# Shaping a nanobody against a Flavobacteriales sensory transduction regulator

The nanobody covers a surface of this sensory transduction regulator built mostly from beta strands, where exposed isoleucines and a leucine lie among charged and polar side chains.

Target: MRNQIFRTVKEWLLDYEFNITLEDEAQRILIIEKESNGIKNMILIISDSILIMEQFLFEIKNPSEKIFLRLLQKNRDIVHGAFALDGTGRRVIFRDTLPTDNMAQNEVMASINSLGILVGEFTTEMLEMSK

Starting nanobody: EVQLVESGGGLVQAGGSLRLSCAASGFTISHFDMDWYRQAPGKQRVVVASISVDGSIQYSNSVKGRFTISRDNAKNTVYLQMNSLKPEDTAVYYCAAILDSIDHYVLTYWGQGTQVTVSS

Structure prediction before any mutation:
């Protein structure tokens, strides 16, 4: 049931001590943070069949083929999720999705942890691209 | 429950000033783009000022130089300082909090509005 999935995901996030900065069950959205783990304003959208996790990372100041190539190449090293661009082509977002059928706590946490690792490993390059 | 509450509206003479406040509860504004809209009688609701998460600010041409948007994330509040008010600024002013997902899912929370009336 869709409401049960929402509440289950919420409980898993609380078990891992994330701060929930927005909870809107009617709109099927959670927003979480745990800055020590690199999680800041991560949006979870819980639809009938899919959980979407996304977090804005940075804005590209001077878009170029070189930057986009590097982001695509780095996607090969990300175990769960990937970089995506918003409609402007300048805002870089981490995004991952999971089917909700038989979704387990460890799968959700693996996706979130993947972002934490990415932030830790790629911070210097993200800073350079945002200049 | 998610809520935005505007305050600070009222009646003011042309050339005067008002400061609107928008207090948020049930969520943290620090990670939302925040807009002020206005709706004059018989008109469509239009944006007049925007402040993004990164602090970038945009104004409509009709208010540029006269209005200042700001945010105080610690107080969970957004402000609109309105100076050199004109009768054309008469409208209901609305605060909005906007989260735009790359999956084209746009979450917008609206306040109830506050009336601003500028007399000549």
């Amino acid at each position: 049931m869709r409401n049960q999935i929402f509440r289950t995901v919420k409980e898993w996030l609380l078990d891992y001590e994330f701060n929930i900065t927005l909870e809107d069950e009617a709109q099927r959205i959670l927003i979480i943070e745990k800055e020590s783990n690199g999680i800041k304003n991560m949006i979870l959208i819980i639809s009938d069949s899919i959980l979407i996790m996304e977090q804005f990372l940075f804005e590209i100041k001077n878009p170029s083929e070189k930057i986009f190539l590097r982001l695509l190449q780095k996607n090969r090293d990300i175990v769960h999720g990937a970089f995506a661009l918003d409609g402007t082509g300048r805002r870089v977002i981490f995004r991952d999705t999971l089917p909700t059928d038989n979704m387990a706590q460890n799968e959700v946490m693996a996706s979130i942890n993947s972002l934490g690792i990415l932030v830790g490993e790629f911070t210097t390059e993200m800073l350079e691209m945002s200049k | 429950e998610v809520q935005l509450v505007e305050s600070g509206g009222g009646l003011v003479q042309a050339g005067g000033s008002l400061r609107l406040s928008c207090a948020a509860s049930g969520f943290t504004i620090s990670h939302f783009d925040m807009d002020w809209y206005r709706q004059a009688p018989g008109k469509q609701r239009v944006v007049v000022a925007s402040i993004s998460v990164d602090g970038s600010i945009q104004y409509s041409n009709s208010v540029k130089g006269r209005f200042t948007i700001s945010r105080d994330n610690a107080k969970n509040t957004v402000y609109l300082q309105m100076n050199s008010l004109k009768p054309e600024d008469t409208a209901v002013y609305y605060c909005a909090a906007i989260l735009d997902s790359i999956d084209h899912y746009v979450l917008t929370y609206w306040g109830q509005g506050t009336q601003v009336t500028v007399s000549s």

All structures and binding outcomes here come from computation rather than measurement. Numbering is sequential along each chain, not by an antibody scheme. Replacements fall in the nanobody's binding loops, CDR1 to CDR3, and each step modifies the running best, initially the starting design.

## Step 1

Problem: CDR3's I102 rests against target D86 and I93, and its backbone hydrogen-bonds to target E54. Would I to N at position 102 bind less well than the running best?

Solution: Yes, far less well in the prediction, which finds no reliable binding arrangement. Polar asparagine probably suits this partly hydrophobic spot poorly.

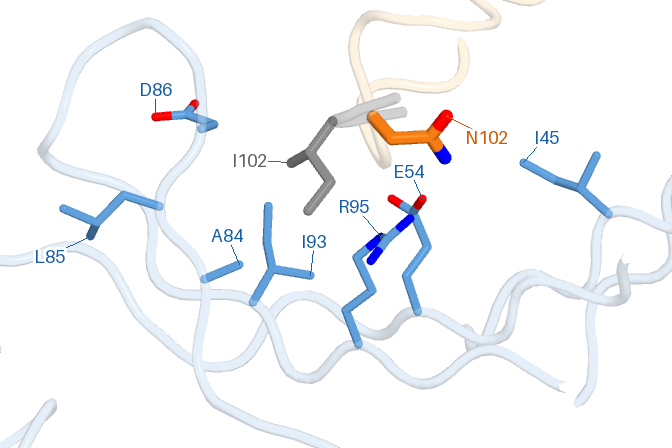
I to N at position 102, overlaid on the earlier pose, with the old side chain gray, the new orange, and target residues including E54, D86 and I93 blue. Dashes in these pictures mark polar contacts in a single prediction; only those that persist from model to model count as bonds in the text.

## Step 2

Problem: CDR1's T28 only grazes target T21. Gain, loss or no change from T to Y at position 28?

Solution: No change is predicted, so threonine stays. Tyrosine lies against target T21, but that packing apparently adds little.

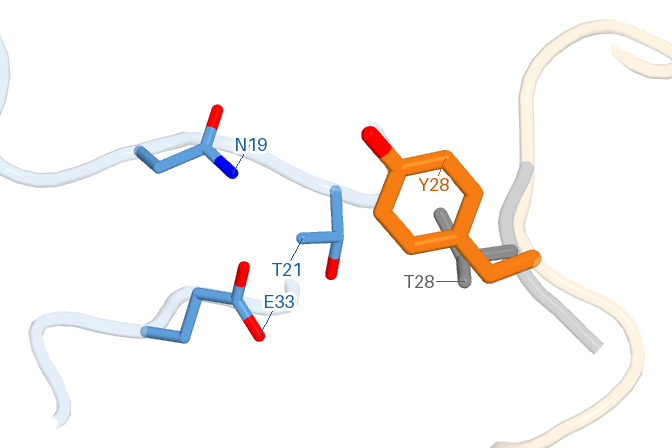
T to Y at position 28, near target N19, T21 and E33.

## Step 3

Problem: CDR1's G26 makes faint contact with target T21. Is G to E at position 26 predicted to improve on the running best?

Solution: No, a step backward. Glutamate finds no lasting partner, and the loop may need glycine's backbone freedom.

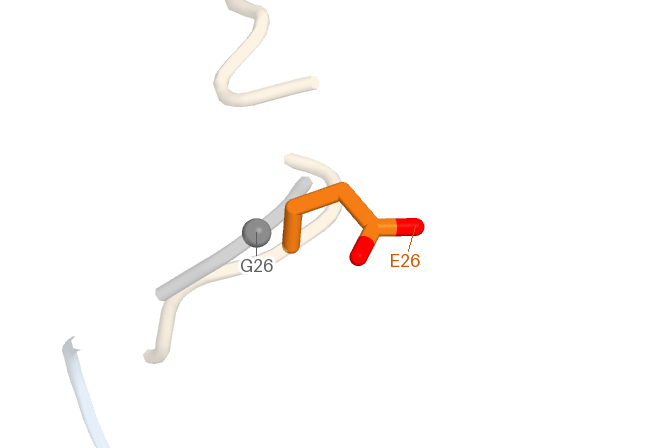
G to E at position 26, with no target residue close enough to show.

## Step 4

Problem: CDR3's Y109 leans on target L22 and hydrogen-bonds to target D24. Might Y to E at position 109 be expected to bind more poorly?

Solution: Yes, far poorer binding is expected, with no dependable placement. Glutamate lacks the ring and probably repels target D24.

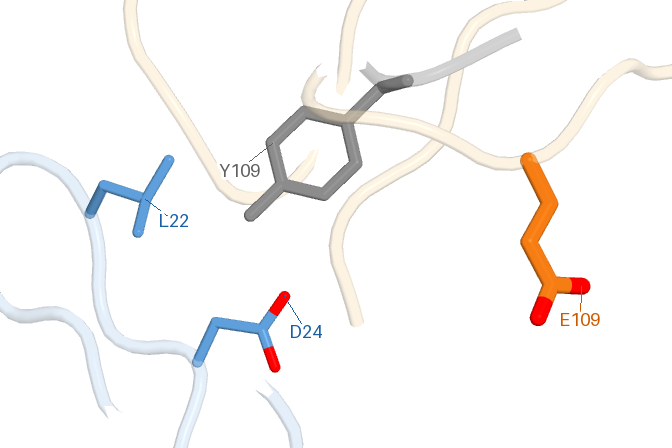
Y to E at position 109, overlaid on the earlier pose beside target L22 and D24.

## Step 5

Problem: Would Y to H at position 109, changing the same ring beside target L22 and D24, weaken binding?

Solution: Yes, predicted binding is much weaker, and the placement is again uncertain. Histidine is smaller and more polar, and perhaps cannot serve both partners.

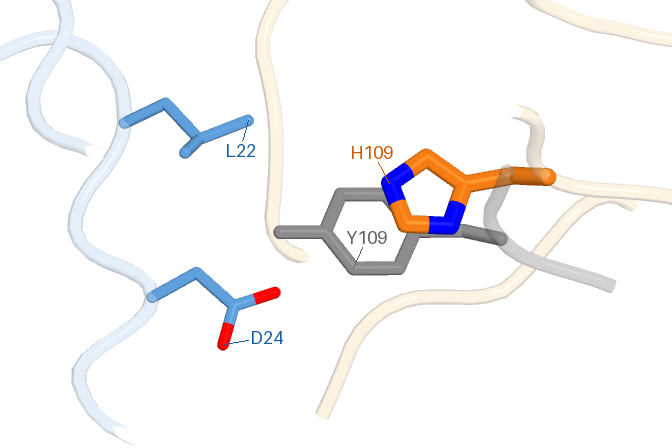
Y to H at position 109, near target L22 and D24.

## Step 6

Problem: Gain, loss or no change from T to R at position 28, where threonine just brushes target T21?

Solution: A predicted gain, and this becomes the running best. Arginine packs against target T21 and forms a salt bridge with target E33. Since tyrosine packed without benefit, the charge pair is the likely cause.

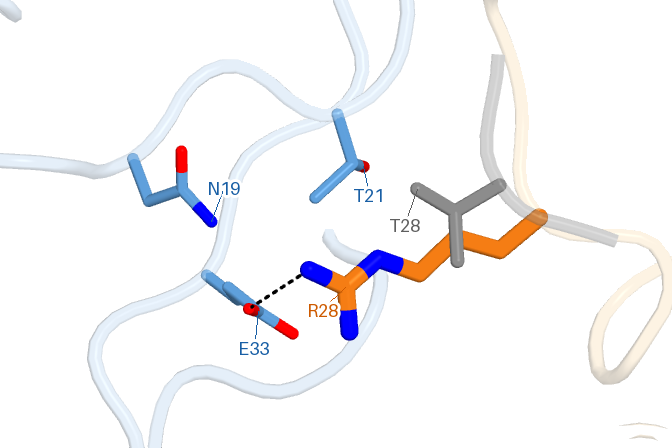
T to R at position 28, near target T21 and E33.

## Step 7

Problem: CDR1's H31 hydrogen-bonds to target N41, and CDR3's S101 to target E54. Binder D103, near that same glutamate, touches target I52 and salt-bridges target R95. Are H to Q at position 31, S to K at position 101 and D to L at position 103 together a predicted improvement?

Solution: No, roughly equal, and they are dropped. Q31 hydrogen-bonds to target T21 and N41, and K101 meets target F56 and R91. These contacts may offset the lost salt bridge and binder I102's loosened hold.

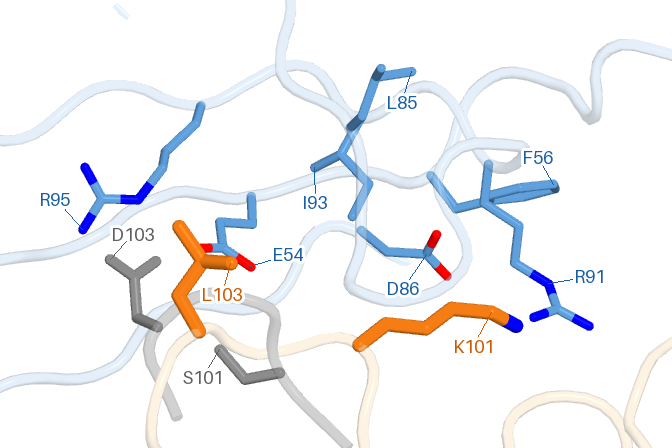
S to K at position 101 and D to L at position 103, near target F56, R91 and R95.

## Step 8

Problem: CDR1's F27 sits against target L22. Might R in this spot, F to R at position 27, bind more poorly?

Solution: Yes, much poorer binding is expected, and no convincing complex emerges. A charged side chain is probably a bad partner for leucine.

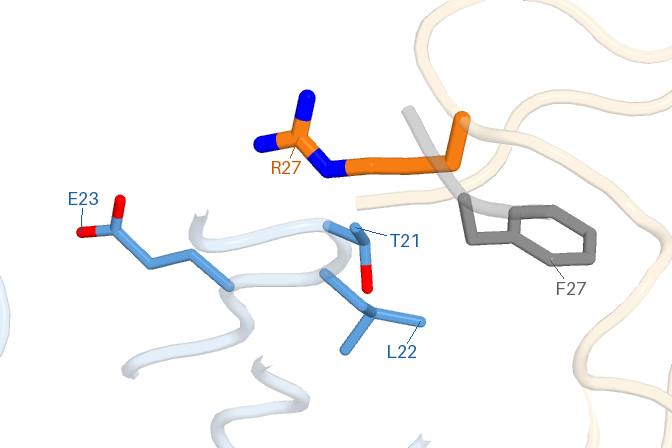
F to R at position 27, near target T21, L22 and E23.

## Step 9

Problem: Binder R28 pairs with target E33, while binder S101 and I102 hydrogen-bond to target E54. Would combining R to L at position 28, S to A at position 101 and I to G at position 102 weaken binding?

Solution: Yes, modelled binding weakens. The nanobody shifts, L28 has no stable partner, and A101 and G102 only skim the target. The blame cannot be divided among them.

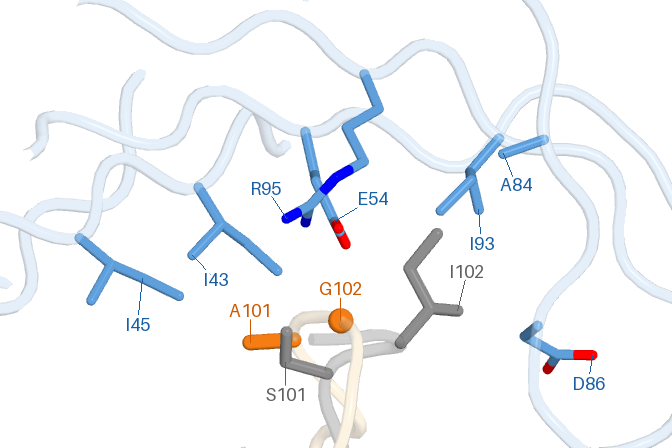
S to A at position 101 and I to G at position 102, near target I45, E54 and R95.

## Step 10

Problem: Binder I102 contacts target E54, D86, I93 and R95. Gain, loss or no change from I to G at position 102 alone?

Solution: A predicted loss. Glycine scarcely reaches target D86, and binder D103 loses its salt bridge to target R95, suggesting that isoleucine helps brace the loop here.

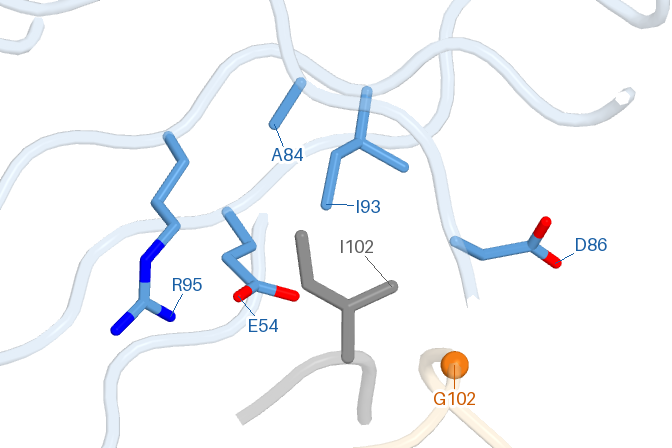
I to G at position 102, near target D86, I93 and R95.

## Step 11

Problem: Binder G26 lightly touches target T21 and L22. Is G to V at position 26 predicted to be an improvement?

Solution: No, a large step backward, without a trustworthy pose. With both glutamate and valine faring badly, the loop's shape may depend on glycine.

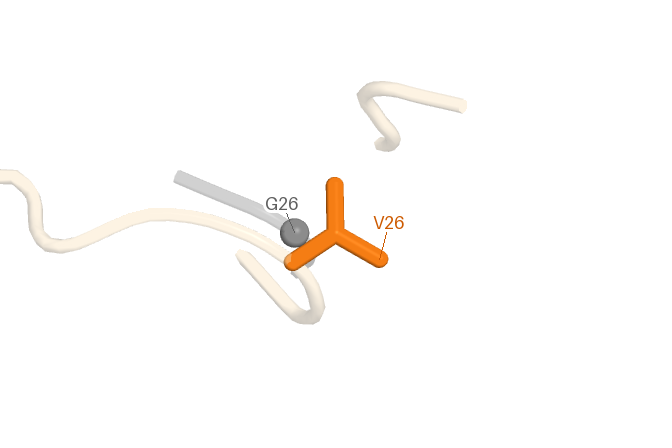
G to V at position 26, with no target residue near enough to draw.

## Step 12

Problem: Binder S101 hydrogen-bonds to target E54. Might S to I at position 101 be expected to bind more poorly?

Solution: No; predicted binding is similar, and serine stays. Isoleucine settles against target I43 and I45, perhaps compensating for the hydrogen bonds lost from positions 101 and 102.

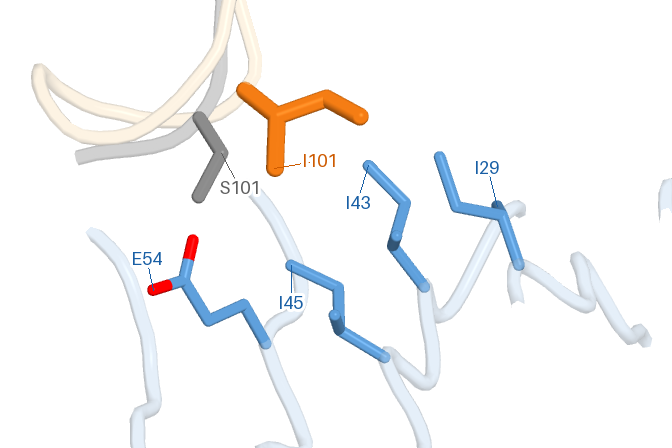
S to I at position 101, near target I43, I45 and E54.

## Step 13

Problem: Binder R28 and S101 engage target E33 and E54 respectively, and CDR3's L107 covers target Q27 and I29. Would R to H at position 28, S to M at position 101 and L to K at position 107 together bind less well?

Solution: Yes, far less well by prediction. M101 lies on target I43, I45 and E54, and K107 keeps leucine's partners, but H28 disengages and binder Y109 leaves target L22. The missing salt bridge and a charge beside target I29 may both contribute.

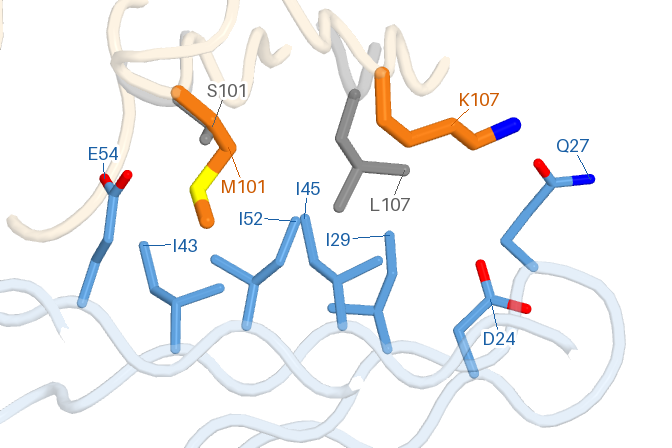
S to M at position 101 and L to K at position 107, near target Q27, I29, I43 and I45.

## Step 14

Problem: Binder F27, S101 and D103 contact target L22, E54 and R95 respectively. Gain, loss or no change from F to Y at position 27, S to D at position 101 and D to N at position 103?

Solution: A large predicted loss, with no reliable pose to explain it. Aspartate may repel target E54, asparagine cannot form a salt bridge, and tyrosine's hydroxyl may fit poorly.

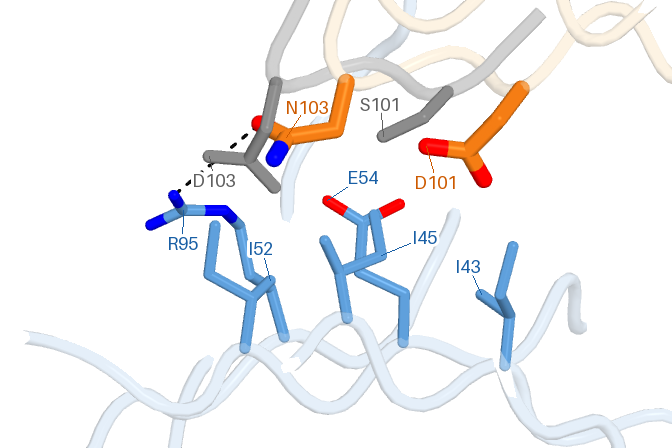
S to D at position 101 and D to N at position 103, near target E54 and R95.

## Step 15

Problem: Binder H31 hydrogen-bonds to target N41, CDR2's D54 lies near the like-charged target E59, and binder I102 rests on target D86, I93 and R95. Are H to A at position 31, D to V at position 54 and I to G at position 102 together a predicted improvement?

Solution: Yes, a large one, giving a new running best. A31 still touches target N41, V54 packs against target F56 and E59, and G102 has no steady partner. Elsewhere, binder S30 hydrogen-bonds to target N41, binder D33 salt-bridges target R91, and binder V53 reaches target F56. Relieving the repulsion may let CDR2 settle closer, though neither A31 nor V54 is tested alone, and G102 by itself is unfavorable.

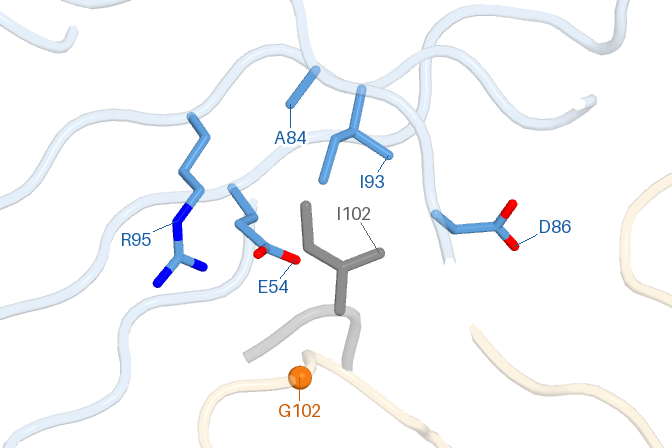
I to G at position 102, near target E54, D86, I93 and R95.

## Step 16

Problem: In CDR1, F27, R28 and S30 engage target L22, E33 and N41 respectively. Might F to H at position 27, R to T at position 28 and S to N at position 30 together bind more poorly?

Solution: Yes, far poorer binding is expected. H27 hydrogen-bonds to target T21 and touches target L22 and I31, but T28 loses contact, N30 only brushes target N41, and binder F32 leaves target I31. The losses apparently outweigh the new bonds.

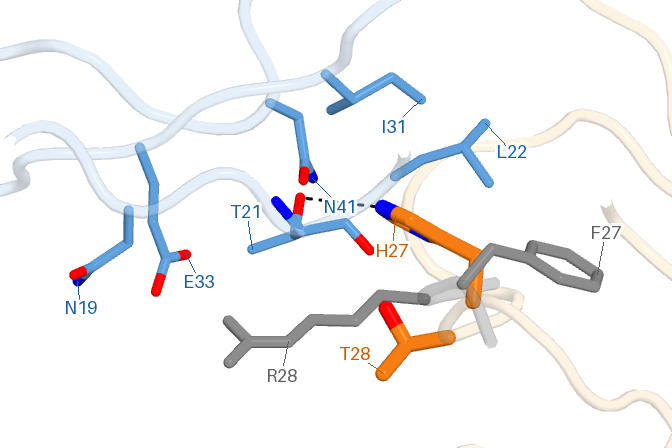
F to H at position 27 and R to T at position 28, near target T21, L22, I31 and E33.

## Step 17

Problem: CDR3's L99 nestles against target I29 and I43. Would L to Q at position 99 bind less well?

Solution: Yes, predicted binding declines. Glutamine keeps only target I43, while binder D103 leaves target I52 and binder Y105 loses its hydrogen bond to target Q27's backbone. A polar amide probably suits these isoleucines poorly.

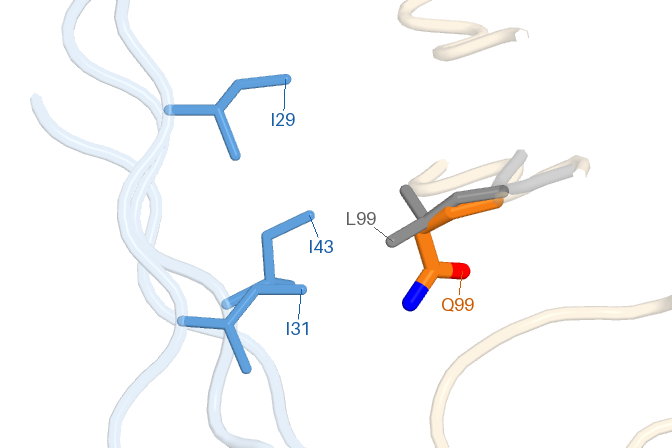
L to Q at position 99, near target I29, I31 and I43.

## Step 18

Problem: Binder V54 rests on target F56 and E59. Gain, loss or no change from V to T at position 54?

Solution: No change is predicted, so valine stays. Threonine keeps both contacts and adds a hydrogen bond to target E59, suggesting that a small, uncharged side chain suffices.

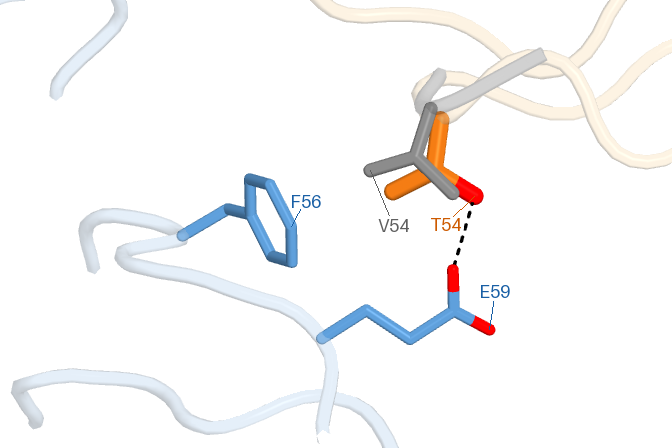
V to T at position 54, near target F56 and E59.

## What this target wants

The best design, predicted to bind far better than the start, carries T to R at position 28, H to A at position 31, D to V at position 54 and I to G at position 102.

Final nanobody: EVQLVESGGGLVQAGGSLRLSCAASGFRISAFDMDWYRQAPGKQRVVVASISVVGSIQYSNSVKGRFTISRDNAKNTVYLQMNSLKPEDTAVYYCAAILDSGDHYVLTYWGQGTQVTVSS

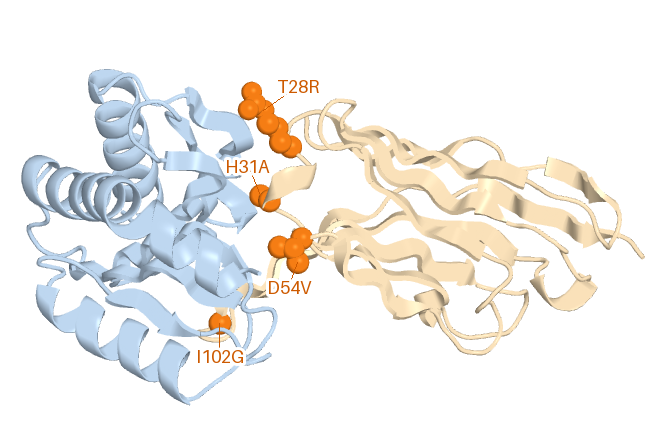
The final complex, with the target pale blue, the binder pale orange and side chains that differ from the start as orange spheres.

The predictions favor hydrophobic cover for the target's strands: binder F27 on target L22, and binder F32, L99, Y105 and L107 across target I29, I31, I43 and I45. Around these they favor complementary charges, with binder R28, D33 and D103 facing target E33, R91 and R95 respectively. They also favor glycine at position 26, tyrosine at 109 beside target D24, and a small neutral residue at 54.

Position 101 accepts serine or isoleucine, while glycine at 102 appears in an improved design only alongside A31 and V54. The predictions argue against charged or more polar replacements at 27, 99 and 109, against asparagine at 102, and probably against acidic side chains newly placed beside target D24 or E54 or left facing target E59.